The target was a GLPGLI family protein from Flavobacteriaceae, possibly a single domain of it. The binding site lay mostly on β-strands and partly on loops, mixing aromatic and aliphatic side chains with polar and charged ones.

Target sequence: MKYLFSLATILLTMNILSAQDSIKTYKIESRTFEIEKKYQVNEISIKSNSTYINTLYKVYEKSQIANYKNLTPSIKENGTFRKKGDFYFLKPYNQNFEMGCYKITAKKMVYYYDWHDKIKKGAIFRRIKQ

Starting nanobody (VHH): QVQLQESGGGLVQAGGSLRLSCAASGNKPPIIFSGWYRQAPGKERELVAGITSFRSTYYADSVKGRFTISRDNAKNTVYLQMNSLKPEDTAVYYCAVVTTGRWSPAGYETYWGQGTQVTVSS

Computed backbone of the complex, before any changes:
Amino acid sequence: MKYLFSLATILLTMNILSAQDSIKTYKIESRTFEIEKKYQVNEISIKSNSTYINTLYKVYEKSQIANYKNLTPSIKENGTFRKKGDFYFLKPYNQNFEMGCYKITAKKMVYYYDWHDKIKKGAIFRRIKQ
Amino acid sequence: QVQLQESGGGLVQAGGSLRLSCAASGNKPPIIFSGWYRQAPGKERELVAGITSFRSTYYADSVKGRFTISRDNAKNTVYLQMNSLKPEDTAVYYCAVVTTGRWSPAGYETYWGQGTQVTVSS
């Protein structure tokens, strides 16, 4: 029983930690023109296990802009993604269909949409430190 | 705002076919998903078939091989071709369209049609 805390246990723990190594977070901020909404912040975190978290914060008070992560998200969506060619397709766990199409680089995550059978570039998310 | 108009429902014998249409009009932000849901009495609304803006399709297991979804962008219309209909397909069928703002799917809006009855007699 004492040997269960040996090198084998430590090596297993280290391997588990190294397998959880990569989260990349991308952010876009925008103003709103809706009554009582001033700003919104959208973060998308991409994980190496092919999952994502998409979080939307609505910021009603100017004093909260620097600390928007302390706010309760208005939307928090978890799911999986798959890659096809250069595109990533995000599928929420609670939906039977993919809801977003993106190109993802080390520095940015670019939303793409279909407009009259043409692929159009949309919102550009910038990488931030997690 | 997006307005949706369904058509093509009705009464049909088992083994028959129907084609549902959903025409979208109004001020339309980018559409990322169009689909058909159904609700039978005493049951929850379920997704039957859907198509994304990048033409990925989705079908409920109960309709695979019998139902086909398609899209005509020139007419802003989504179709559901329903073949080999069964009494179990009897339901109100609802068109749904999911739009986004220009920023991400996290800010999406869902618009619904009023529903069209499909009744399949044995």

All structures and changes in binding described here were computed, not measured. Residues are numbered sequentially along each chain, without an antibody numbering scheme. Mutations always refer to the binder, and each variant was built on the best design so far, called the baseline.

With F54N+S56G, both in CDR2, predicted affinity fell sharply. Binder F54 had nestled among target F89, C101, Y112, Y113 and I119, while S56 had hydrogen-bonded to target R82. The variant could not be placed reliably on the target. A small polar asparagine was probably a poor substitute for a ring in that hydrophobic patch, although the lost serine hydroxyl may also have mattered. The starting design remained the baseline.

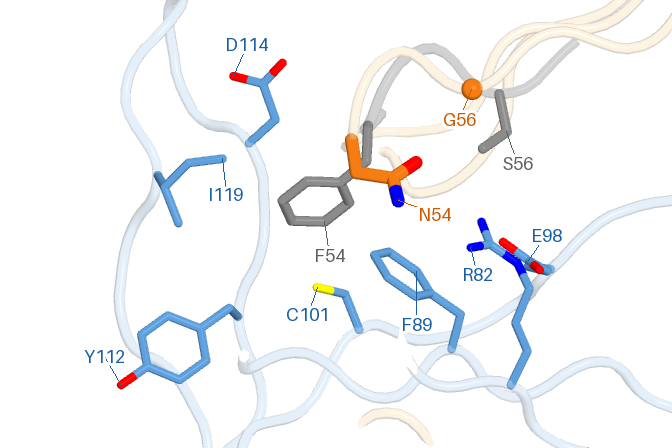
F54N+S56G near target R82, F89, Y112 and I119, with old side chains in gray, new ones in orange and target residues in blue. Each close-up shows one of several predicted models, with close polar atoms joined by dashes; a bond that most other predictions lack is treated as absent in the text.

G107L, in CDR3, raised predicted affinity greatly and became the baseline. The glycine had only grazed target I75, whereas leucine rested against target L56, a natural pairing of nonpolar side chains. Nearby, binder W103 reached target G122, S104 hydrogen-bonded to target Q40, and P105 exchanged target Y102 for A123. Although binder R71 lost its salt bridge to target D114, the leucine apparently helped seat the whole loop.

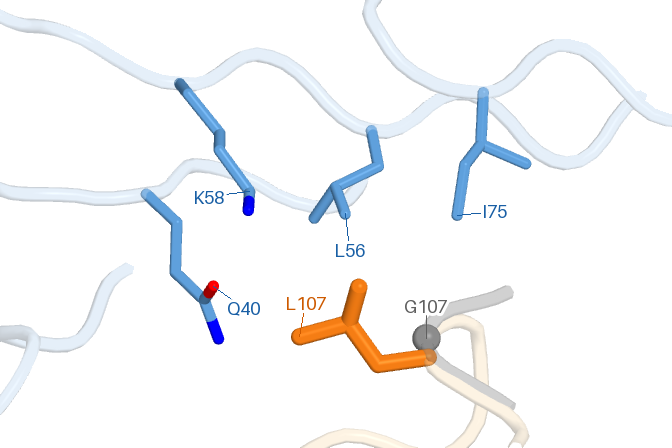
G107L beside target Q40, L56, K58 and I75.

S104Y+P105T lowered predicted affinity and was dropped. Tyrosine gave up the hydrogen bond to target Q40 and found no stable partner. The proline had lain against target Y111, A123 and F125, but threonine only brushed target N42, N54 and F125. Either loss could account for the fall.

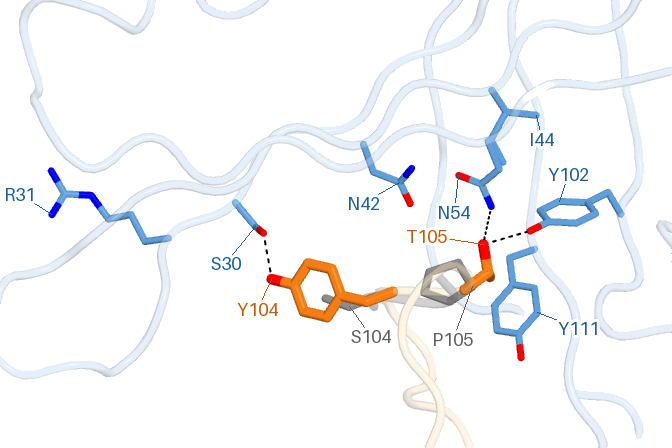
S104Y+P105T with target N42, N54, Y102 and Y111.

For S56T+R102P, predicted affinity rose, and both mutations were kept. The contacts did not explain why. Threonine preserved the hydrogen bond to target R82, and proline, like arginine, leaned on target Y113 and made a main-chain hydrogen bond with the backbone of target A123. Proline may have stiffened CDR3 in a useful shape, but its effect was not isolated.

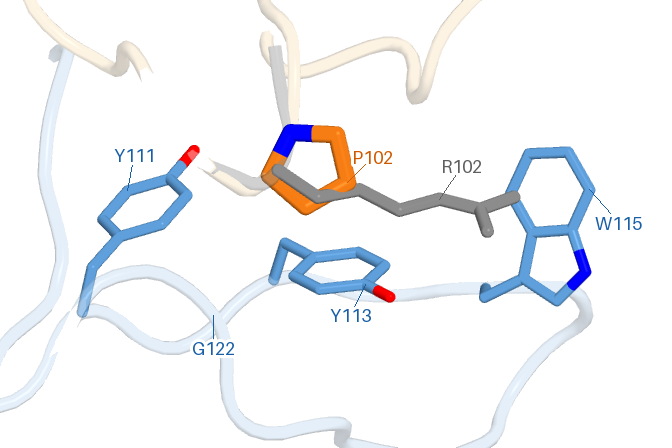
R102P next to target Y111, Y113 and W115.

W103F+Y108R left predicted affinity essentially unchanged, so the baseline stood. Tryptophan had scarcely reached target A123, while phenylalanine settled against target G122. Arginine retained the tyrosine's contact with target M99 and added a salt bridge to target E77. These new contacts either counted for little or were offset by other costs.

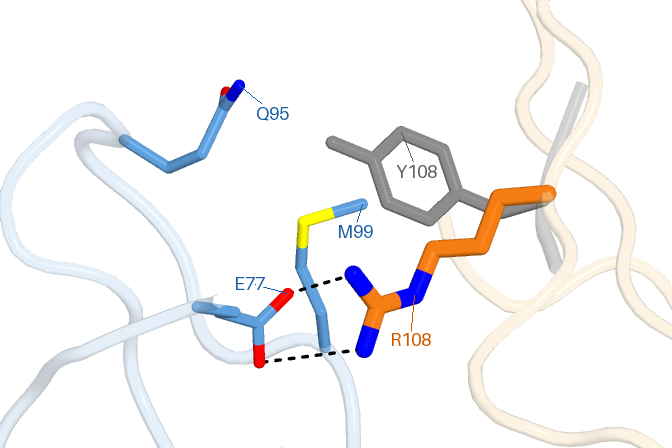
Y108R with target E77, Q95 and M99.

G101T+Y108R brought a rise in predicted affinity and was carried forward. Arginine again paired with target E77 and lay along M99, a setting suited to its charged tip and aliphatic stem. G101 had lightly touched target Y111 and T101 had no lasting contact, but the neighboring binder T100 now packed against that tyrosine and hydrogen-bonded to it. Since Y108R had brought no net gain alongside W103F, the accompanying mutation evidently mattered.

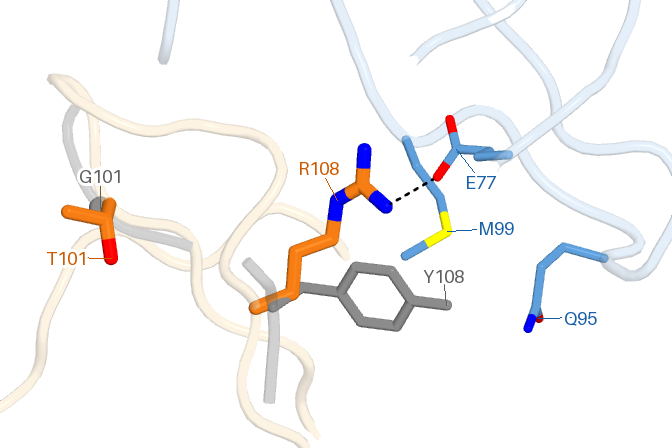
G101T+Y108R, shown with target E77, Q95 and M99.

After P105S+L107Q, predicted affinity fell, and neither mutation was retained. Serine hydrogen-bonded to target Y102 and stayed against Y111, but abandoned target A123 and F125. Glutamine remained on target L56 and bonded to Q40, while binder S104 switched from that partner to target N42. The added polar contacts seemingly could not replace nonpolar packing, perhaps because polar groups must shed water to bind.

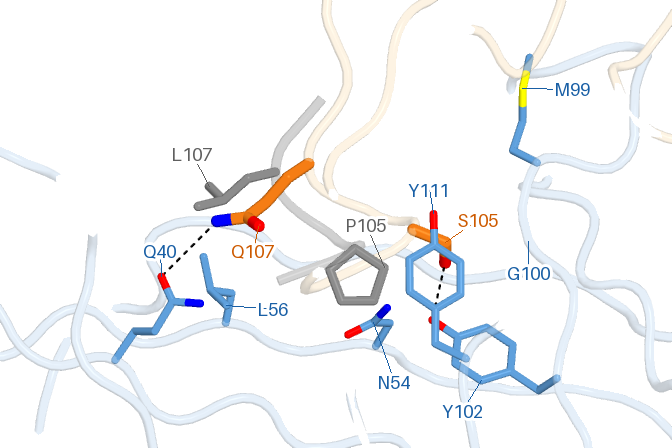
P105S+L107Q among target Q40, L56, Y102 and Y111.

S104G+P105L+L107A caused a steep fall in predicted affinity and was discarded. Glycine lost the hydrogen bond to target Q40, alanine no longer reached target L56, and leucine sat on target M99 and G100, away from the proline's patch. Binder A106 picked up target L56, but T56 lost its bond to target R82. The damage could not be assigned to any one mutation.

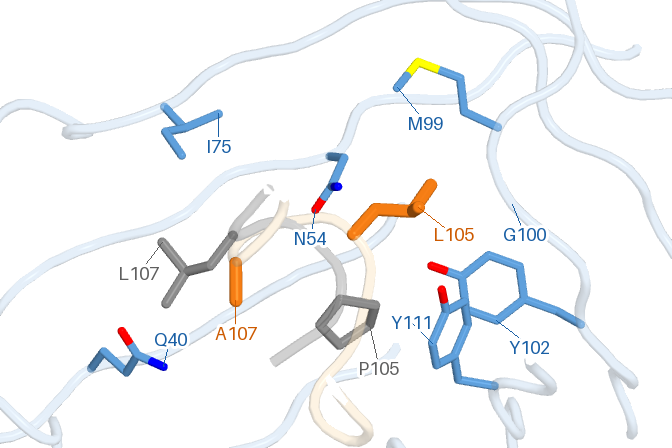
P105L+L107A near target Q40, M99, G100 and Y111.

P102Y+R108E sent predicted affinity far down, leaving the baseline in place. The new tyrosine preserved the proline's contacts with target Y113 and A123. Glutamate still touched target M99, but put a negative charge beside target E77, where there had been a salt bridge. Repulsion was a likely cause, though hydrogen bonds to target R82 and Q40 also disappeared.

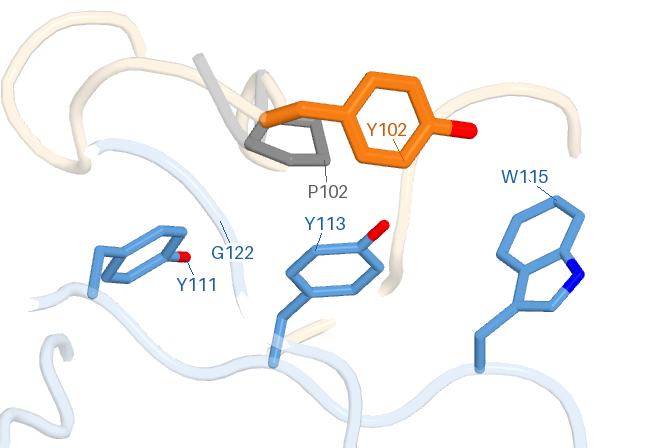
P102Y beside target Y111, Y113 and W115.

T56S+P105A reduced predicted affinity and was set aside. Alanine held on to target Y111 but not A123 or F125, consistent with its smaller nonpolar surface. Serine made only a glancing contact with target R82. Because S56 had hydrogen-bonded to that residue in earlier designs, the loss may have reflected a shifted pose.

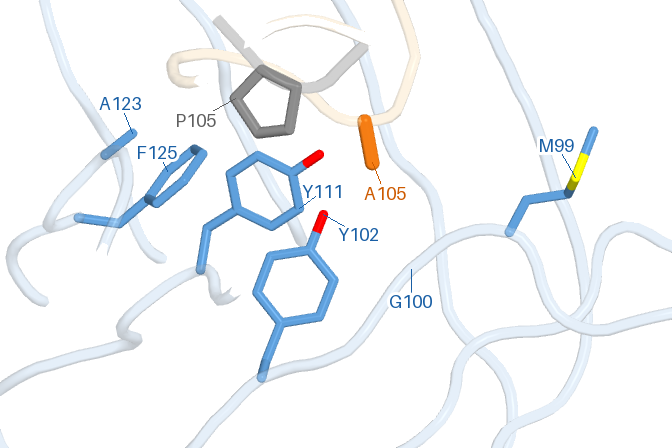
P105A with target Y111, A123 and F125.

V98I, in CDR3, made no appreciable difference to predicted affinity and was not adopted. Valine had skimmed target F97 and M99, and the longer isoleucine packed against both. Closer contact there apparently added little.

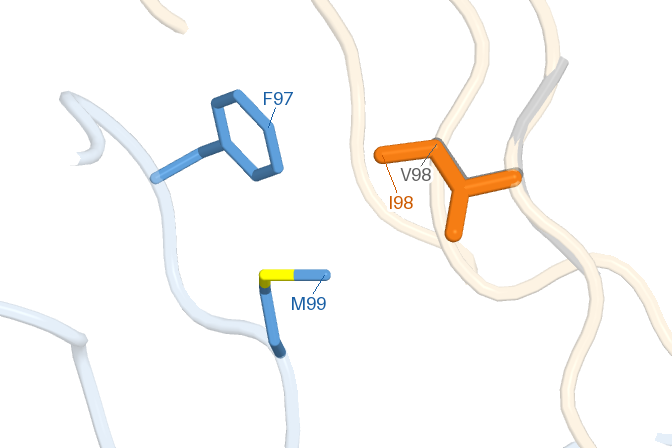
V98I beside target F97 and M99.

With T56Q+Y58S+P105L came a large fall in predicted affinity, and the baseline stayed. Glutamine bonded to target E98 instead of R82, and serine lost the tyrosine's packing and hydrogen bond with target N96. Leucine contacted target M99, Y102 and Y111 but missed A123 and F125. Disturbing CDR2 and CDR3 together probably compounded the cost.

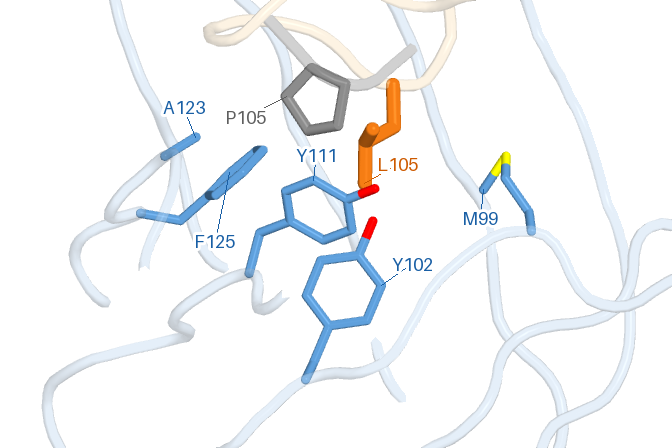
P105L among target M99, Y102, Y111, A123 and F125.

S53D+F54I+L107P cut predicted affinity severely and was rejected. Isoleucine kept target F89 and C101 but lacked the phenylalanine's reach to Y113 and I119, a plausible source of the fall. Aspartate lay against target Y113, whereas serine had grazed D114, and proline still met target L56. New salt bridges from binder R55 and R71 to target D114 did not compensate.

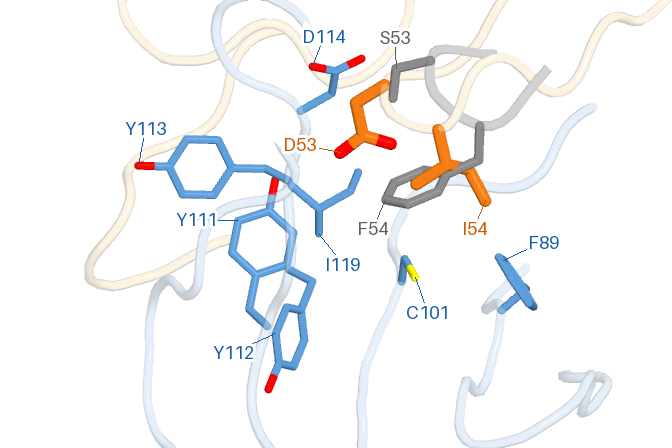
S53D+F54I near target F89, C101, Y113, D114 and I119.

S53G+T100V+A106L lifted predicted affinity and became the baseline. Alanine had only skirted target N42, N54 and I75, whereas leucine spread across target N54, T55, L56, I75 and E77. Valine stayed against target Y111 without the threonine's hydrogen bond, and glycine, like serine, hardly engaged target D114. The leucine's broader packing was the likeliest explanation, although it was never tried alone.

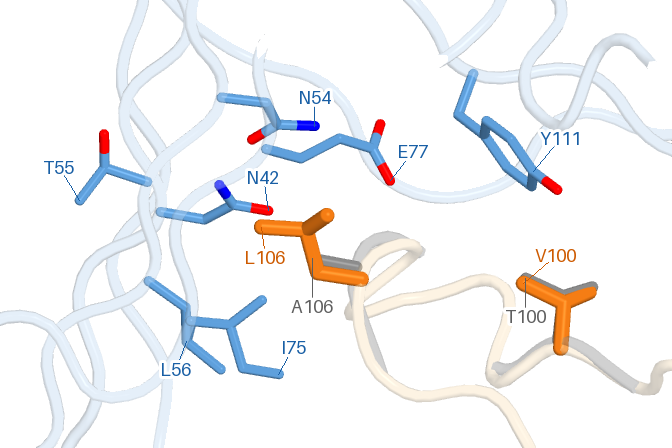
T100V+A106L with target N54, L56, I75, E77 and Y111.

For P105S+L106V, predicted affinity fell steeply, and the pair was not kept. Serine again traded packing on target A123 and F125 for contact with Y102, including a hydrogen bond. The shorter valine retained target N54, I75 and E77 but lost T55 and L56. Adjacent CDR3 positions thus both surrendered contacts, which probably loosened the loop's fit.

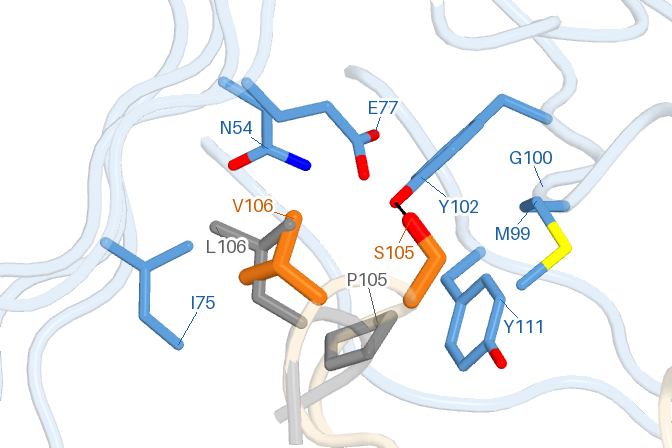
P105S+L106V near target N54, I75, E77, Y102 and Y111.

The best design overall carried S53G+S56T+T100V+G101T+R102P+A106L+G107L+Y108R. Its predicted affinity was far above that of the starting nanobody, and its interface was modelled with confidence.

Final sequence: QVQLQESGGGLVQAGGSLRLSCAASGNKPPIIFSGWYRQAPGKERELVAGITGFRTTYYADSVKGRFTISRDNAKNTVYLQMNSLKPEDTAVYYCAVVTVTPWSPLLRETYWGQGTQVTVSS

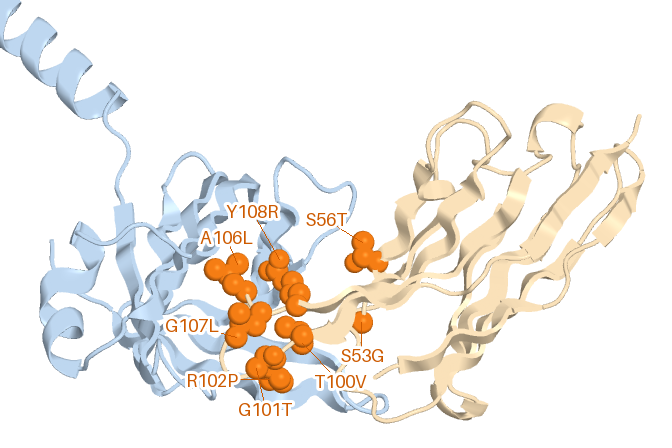
The final complex, with the target in pale blue, the binder in pale orange and the mutated side chains as orange spheres.

In CDR2, the predictions favored an aromatic F54 in the hydrophobic patch around target F89, C101 and I119, a small hydroxyl side chain at binder position 56 facing target R82, and Y58 against target N96. In CDR3, they favored S104 bonding to target Q40, P105 on target Y111, A123 and F125, and leucines at 106 and 107 around target L56. Of the gains, only that from L107 was shown by a single mutation. The preferred designs also placed P102 against target Y113 and a positive R108 beside target E77.

The predictions disfavored variants that removed the ring at binder position 54, shortened either leucine, or set an acid next to target E77. Every variant that replaced binder P105 also lost ground, though always in company with other mutations. Overall, they favored close nonpolar packing on the strands, and new hydrogen bonds or salt bridges did not rescue designs that gave it up.